# Reshaping a minibinder against glutathione transferase lambda 2

The starting design is a helical minibinder of 63 residues, modelled against glutathione transferase lambda 2 from a flowering plant. All structures and binding outcomes here come from computation, and none has been measured.

Target sequence, possibly a single domain: MQDPDKRQFAEELLSYTDSFNKGVITSFKADGMNDAGAAFDYIEMALSKFDDGPFFLGQFSLVDIAYAPFIERFQPFLLDVKKYDIKAGRPKLATWIEEMNKNEAYKQTSLDPEEYIATYKKRFLAQL

Starting design: SKKFKKLYKKLKKLIKKYGISLYEIFQEIREFMKDNKDNEAEAFRLAKEMQEFIFNNFDLKDI

Backbone model:
């Protein structure tokens, strides 16, 4: 990565991953979706930062690898349990998800959405 | 690969013993990718499995 602005933004996004994870998980137990909504709104805005492609830094990078597993597990769980569609009102995130699902390396590691739903229902329902 | 397995074991140990952050994990994955430029799938697997390992050890009373 040779663009200084992209390098700086990559560090910001990688450092945000801990807060992103906590913000979304916090909403699993809450009555509303404010913390998760703020987290998804932030990455929606982040996907607008560069205009040379659909990925976080425009072109595919480690940042996309870092965020893909969050989306893979959170999207089906939130839709099923909270009736919350993370793509609604977030066209950049919707495009990003579509482009990530074309990546052969990512597809090699992906699990069925139903596996994530079942696993996380068991964990979170047992503790609610 | 052998480099993948070595890093995988290292990261699990660091998470359990020191509670390292996701940011620190991604710095290690970045270094792994510099040495293994053709191993994008292994980078995805590392990112996914380390996040899952942290999530499975996450104490829900802390949220």
């Amino acid at each position: 990565m040779q663009d200084p602005d992209k390098r700086q933004f990559a560090e910001e996004l990688l450092s945000y991953t801990d807060s992103f994870n906590k913000g979304v998980i916090t909403s699993f137990k809450a009555d509303g979706m404010n913390d998760a909504g703020a987290a998804f709104d932030y990455i929606e805005m982040a996907l607008s930062k560069f205009d040379d492609g659909p990925f976080f830094l425009g072109q595919f990078s480690l940042v996309d690898i870092a965020y893909a597993p969050f989306i893979e597990r959170f999207q089906p769980f939130l839709l099923d349990v909270k009736k919350y569609d993370i793509k609604a009102g977030r066209p950049k995130l919707a495009t990003w998800i579509e482009e990530m699902n074309k990546n052969e390396a990512y597809k090699q590691t992906s699990l069925d959405p139903e596996e994530y739903i079942a696993t996380y229902k068991k964990r979170f329902l047992a503790q609610l | 690969s052998k480099k993948f397995k070595k890093l995988y074991k290292k990261l699990k140990k660091l998470i359990k013993k020191y509670g390292i952050s996701l940011y620190e994990i991604f710095q290690e994955i970045r270094e792994f990718m510099k040495d293994n430029k053709d191993n994008e799938a292994e980078a995805f697997r590392l990112a996914k499995e380390m996040q899952e390992f942290i999530f499975n050890n996450f104490d829900l009373k802390d949220i």

The binder lays two helices against a mostly helical surface. Its helix 2 runs past target E11, L14 and D18. Its helix 3 sets F44 among hydrophobic target residues, points K48 and Q51 toward target E72 and R73, and brings F55 against target I25 and F28. Changes always name binder residues, and each variant is compared with the working design, the best one so far.

## 1. K48->Y/F55->I/I63->W

Binder K48 forms a salt bridge with target E72 and hydrogen bonds to Y116 and the T109 backbone. F55 rests against target I25, F28, Y120, R123 and F124, while I63 touches target I25 and K29.

The result is a predicted loss. Y48 keeps the bond to Y116 but lacks the salt bridge, I55 retains only a backbone hydrogen bond to R123, and W63 touches just I25. Lost charge pairing and thinner packing may both contribute.

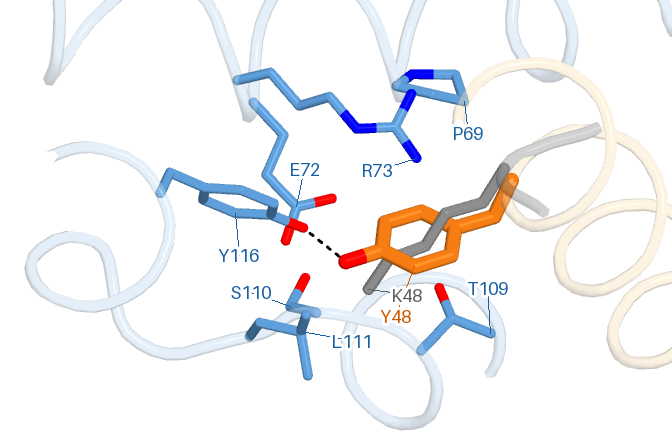
K48->Y near target E72, R73 and Y116, with the old side chain gray, the new one orange and target residues blue. The close-ups each come from a single predicted structure, whose polar contacts are dashed; the text follows the consensus of the predictions, so the two can differ.

## 2. L22->F

On binder helix 2, L22 lies against target T17, D18 and F70, and its backbone hydrogen bonds to D18.

A predicted gain makes this the working design. F22 keeps the D18 and F70 contacts and trades T17 for target N21. The broader ring probably fills the space beside F70 more fully than leucine.

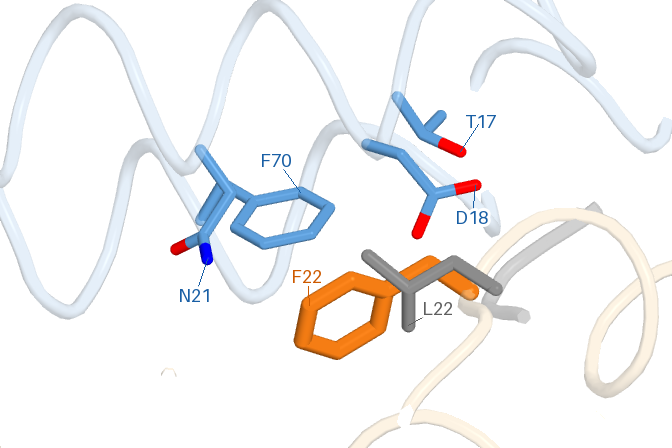
L22->F beside target T17, D18, N21 and F70.

## 3. F26->Y/E40->D/A41->V

Binder F26 contacts target L14, T17, A66 and F70. On helix 3, E40 touches target F60 and A105 and hydrogen bonds to N103, while A41 also meets A105.

Together they bring a predicted gain, and all three are carried forward. Y26 leaves F70 but adds a hydrogen bond to the A66 backbone, V41 stays on A105, and D40 only grazes the target. Tyrosine's hydroxyl is a plausible contributor, as is valine's extra bulk, but neither is tested alone.

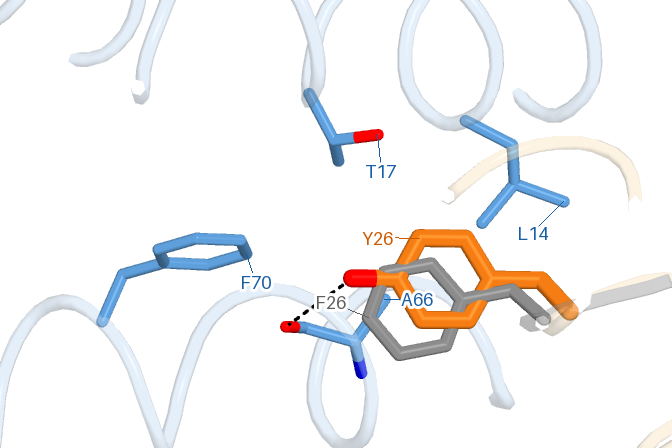
F26->Y among target L14, T17, A66 and F70.

## 4. F58->P

In the working design, F58 sits late in helix 3 without lasting contact with the target.

Proline gives a predicted loss. It just brushes target R123, and neighbouring binder D59 lets go of target N21 and I25. Proline lacks the backbone hydrogen that a helix uses for bonding, so it may distort this stretch.

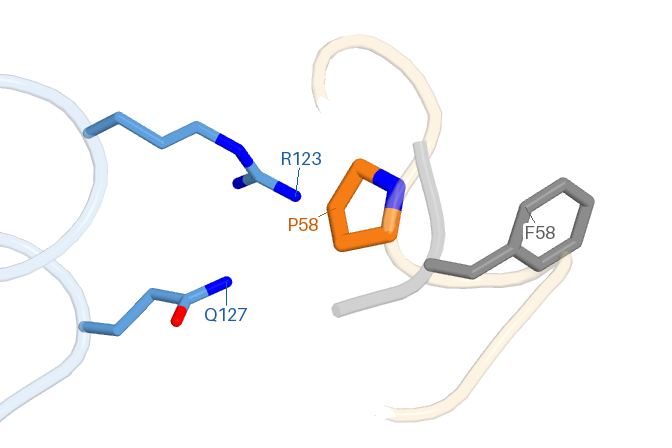
F58->P near target R123 and Q127.

## 5. I29->R/R30->Q/F44->Q

Binder I29 skims target L62, while R30 touches L62 and forms a salt bridge with target E11. F44 nests among target F60, I65, A68, M100, A105, Y106 and T109.

The predicted loss is large, and the binder can no longer be placed reliably. A polar amide in a hydrophobic pocket is one likely cost and the removal of R30's charge another.

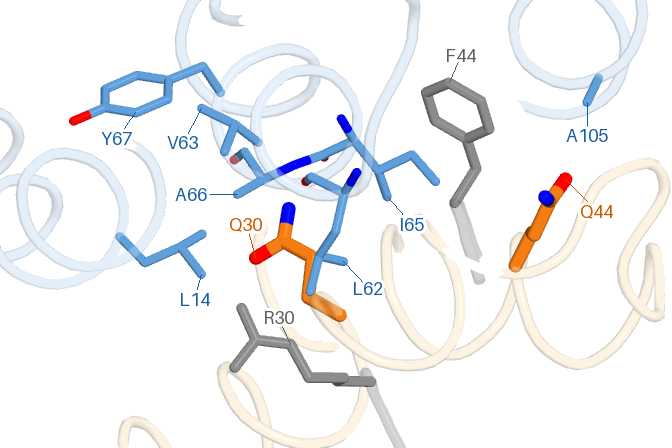
F44->Q and R30->Q, overlaid on the earlier design's pose, with target L14, L62, I65 and A105.

## 6. Y23->L/Q27->R/A43->L

Binder Y23 and Q27 both hydrogen bond to target E11, and Y23 also leans on target L14 and S15. A43 sits against target I65.

This combination suffers a large predicted loss, leaving no trustworthy arrangement from which to read contacts. Leucine cannot replace tyrosine's hydrogen bond, and at position 43 it may be too bulky, though both explanations are conjecture.

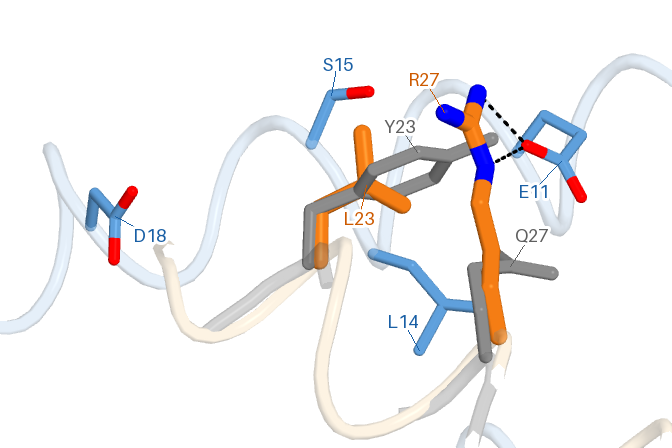
Y23->L and Q27->R facing target E11, L14, S15 and D18.

## 7. Y26->R/F44->M/E52->Q

Binder Y26 covers target L14, T17 and A66, F44 occupies the pocket by target I65, and E52 touches target R73.

A large predicted loss follows, with the binding geometry uncertain. Two aromatic rings give way to flexible chains, one of them charged, which plausibly loosens the packing of both helices.

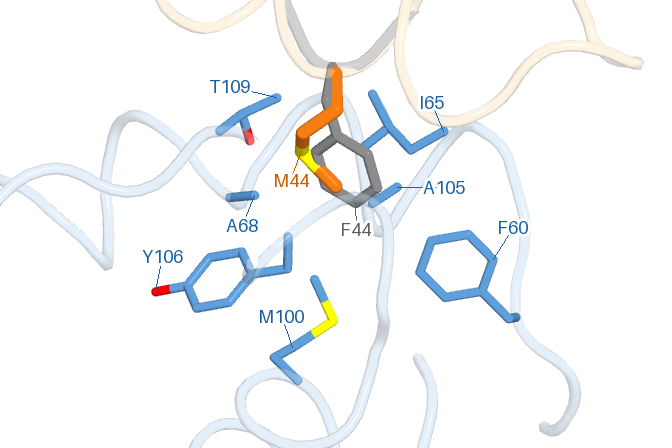
F44->M surrounded by target F60, I65, M100 and Y106.

## 8. F44->Y/A47->Q/L60->M

Binder F44 fills its pocket, and A47, a turn along the helix, lightly touches target I65 and P69. Binder L60 rests on target R123 and F124.

The variant shows a large predicted loss and settles into no dependable position. The pocket may have no room for a hydroxyl, or glutamine may crowd the interface; this variant cannot separate the possibilities.

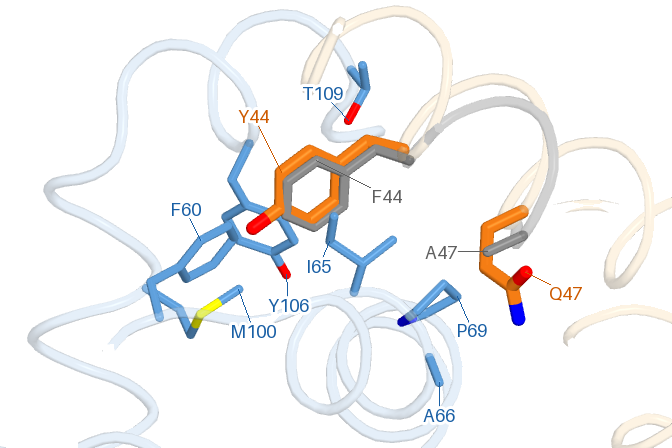
F44->Y and A47->Q with target F60, I65, P69 and Y106.

## 9. R30->F

On binder helix 2, R30 pairs its charge with target E11 and lies along target L62.

The swap produces a predicted loss. F30 preserves the L62 contact, but the salt bridge disappears, as does binder Q27's hydrogen bond to E11. Hydrophobic contact alone seems insufficient beside this acidic residue.

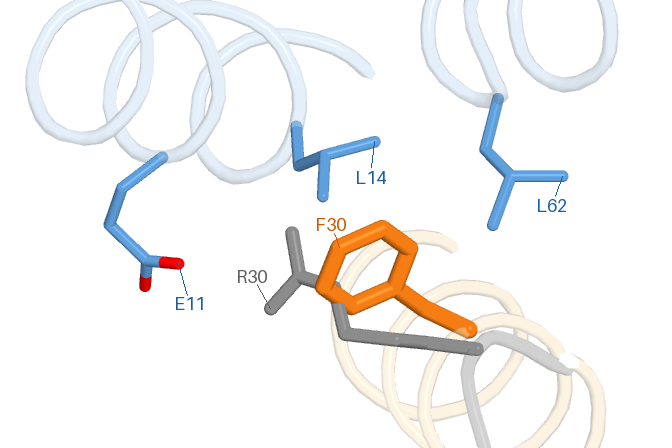
R30->F next to target E11, L14 and L62.

## 10. D59->P

Near the end of binder helix 3, D59 hydrogen bonds to target N21 and touches target I25.

Predicted binding is essentially unchanged, and the working design keeps D59. Proline gives up both contacts and only skims target Q127, while binder I29 and M33 pick up target L62. The aspartate's contacts may be dispensable, or offset by these additions.

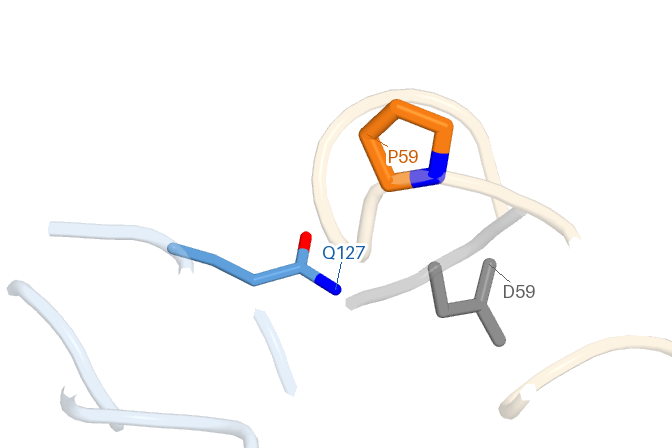
D59->P near target Q127, with the old binder overlaid on the new pose.

## 11. R30->S/K48->L/Q51->D

Binder R30 and K48 form salt bridges with target E11 and E72, respectively. Q51 lies over target P69 and F70 and hydrogen bonds to target R73.

Here the outcome is a large predicted loss. D51 gains a salt bridge with R73, but S30 and L48 hardly reach the target. One new charge pair apparently cannot repay the two removed, along with K48's hydrogen bonds.

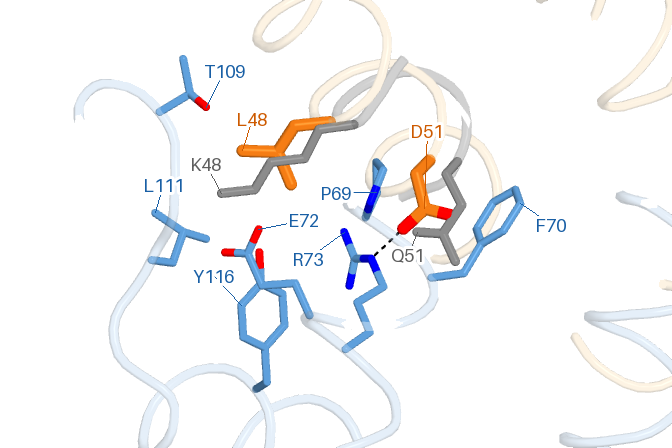
K48->L and Q51->D opposite target P69, F70, E72 and R73.

## 12. A47->Q

Binder A47, in helix 3, makes only glancing contact with target I65 and P69.

On its own, glutamine causes a large predicted loss. It forms no firm contact, and on the other helix binder F22 and Y26 both lose target T17. The longer side chain may disturb how the helices sit, so a residue with little contact need not have room to grow. This change could also account for the result of variant 8.

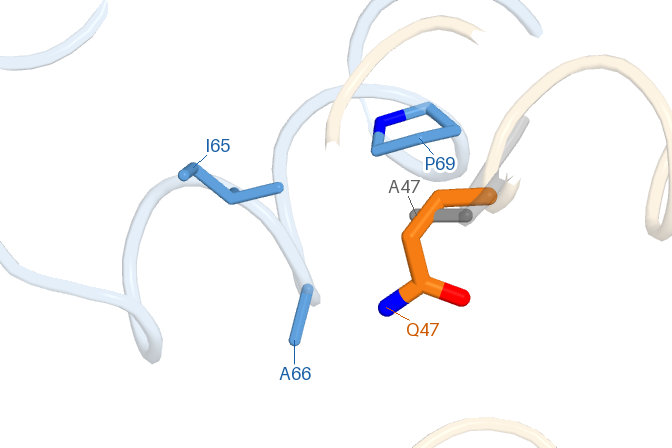
A47->Q by target I65, A66 and P69.

## 13. R30->T

Binder R30 spans the gap to target E11 and L62.

With threonine, the predicted loss is large. As with phenylalanine, L62 contact survives while the salt bridge and binder Q27's bond to E11 vanish. Binder M33 also leaves target I65. The missing charge probably hurts both variants, and threonine's smaller size and weaker helix preference may add to the cost.

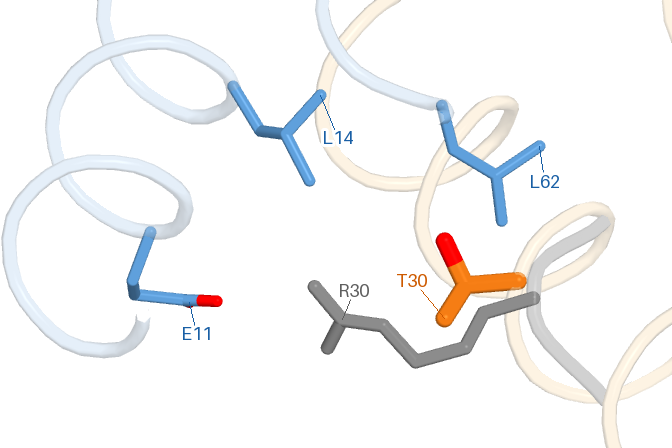
R30->T alongside target E11, L14 and L62.

## 14. A43->N

The methyl group of binder A43 meets target I65.

Asparagine leads to a large predicted loss. N43 still touches I65, but farther along the helix K48 loses target L111, and D59 loses target N21 and I25. The local contact does not explain so large an effect, though a bigger, polar group may sit poorly against isoleucine.

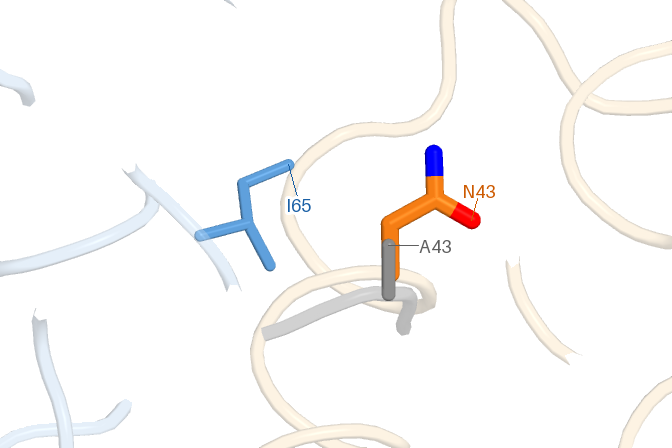
A43->N against target I65.

## 15. V41->T/A43->K/F44->N

Binder V41 touches target A105, A43 touches target I65, and F44 contacts both within its pocket.

The three changes yield a large predicted loss, with no credible placement of the binder. All put polar or charged groups against a largely hydrophobic patch, where they would probably shed water without finding good partners.

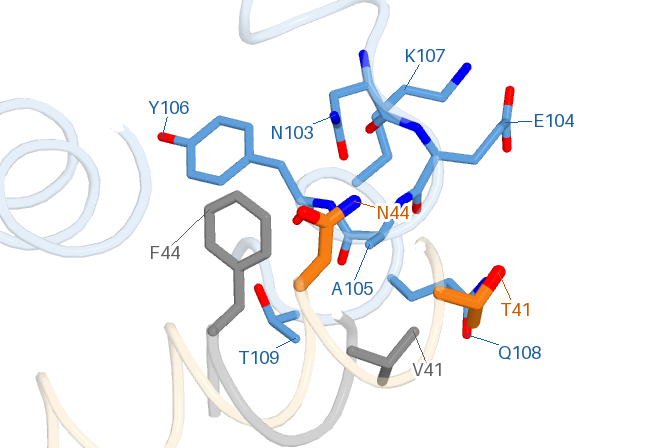
F44->N and V41->T, overlaid on the earlier design's pose, near target A105, Y106 and T109.

## 16. F22->N/F55->I/N56->S

Binder F22 contacts target T17, D18, N21 and F70. F55 lies against target I25, F28, R73 and Y120, and N56 meets target R123.

This set also ends in a large predicted loss. N22 engages only D18, I55 touches I25 and target F124, and S56 hydrogen bonds to R123. The new polar bonds seem a poor exchange for the packing of two rings, although each change's share is unknown.

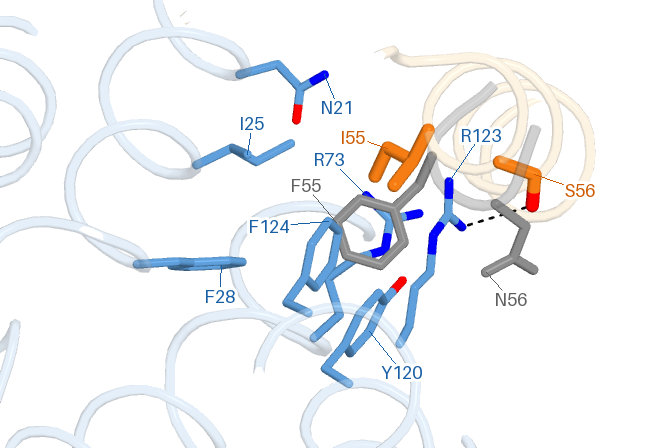
F55->I and N56->S among target I25, F28, Y120, R123 and F124.

## 17. F22->K

The ring of binder F22 lies between target F70 and the target helix bearing the acidic D18.

Lysine incurs a large predicted loss. K22 forms a salt bridge with D18 and touches target L14 and T17, but it leaves F70. The binder shifts, and its Y23 loses the hydrogen bond to target E11. Hydrophobic bulk appears to matter more here than matching the nearby charge.

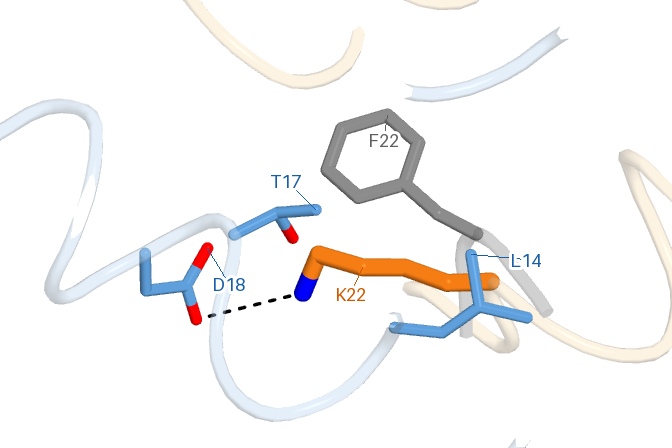
F22->K with target L14, T17 and D18, the old binder overlaid on the new pose.

## What this target wants from a binder

The best design is variant 3, which carries L22->F/F26->Y/E40->D/A41->V. It shows a large predicted gain over the start, and its interface is modelled with confidence.

Final design: SKKFKKLYKKLKKLIKKYGISFYEIYQEIREFMKDNKDNDVEAFRLAKEMQEFIFNNFDLKDI

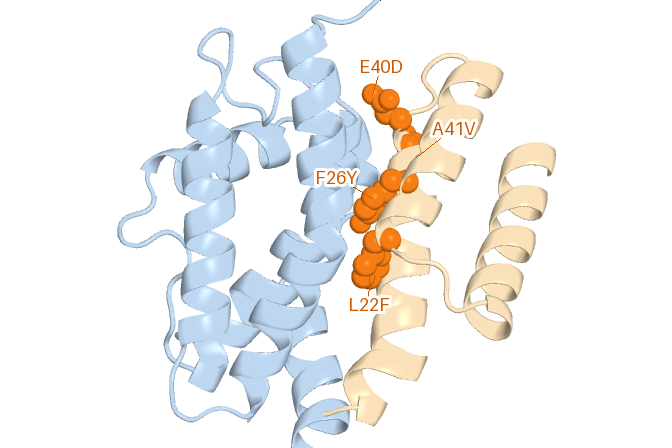
The final complex, with the target pale blue, the binder pale orange and the side chains that differ from the start as orange spheres.

On binder helix 2, the predictions favor an aromatic ring at position 22 against target F70 and arginine at 30 to pair with target E11, which binder Y23 and Q27 also engage. Tyrosine at 26 combines packing with a bond to the target backbone, though its support comes from a joint change.

On helix 3, they favor small, nonpolar alanines at 43 and 47 beside target I65. They also point to phenylalanine at 44 in the hydrophobic pocket, lysine at 48 opposite target E72, and phenylalanine at 55 against target I25 and F28. Those three preferences are less certain, because each residue is only ever replaced alongside others.

The predictions argue against larger polar groups facing target I65, removal of the established salt bridges, and trading aromatic packing for a new charge pair. Proline is tolerated at binder position 59 but disfavored at 58, so even a residue with no firm target contact deserves care.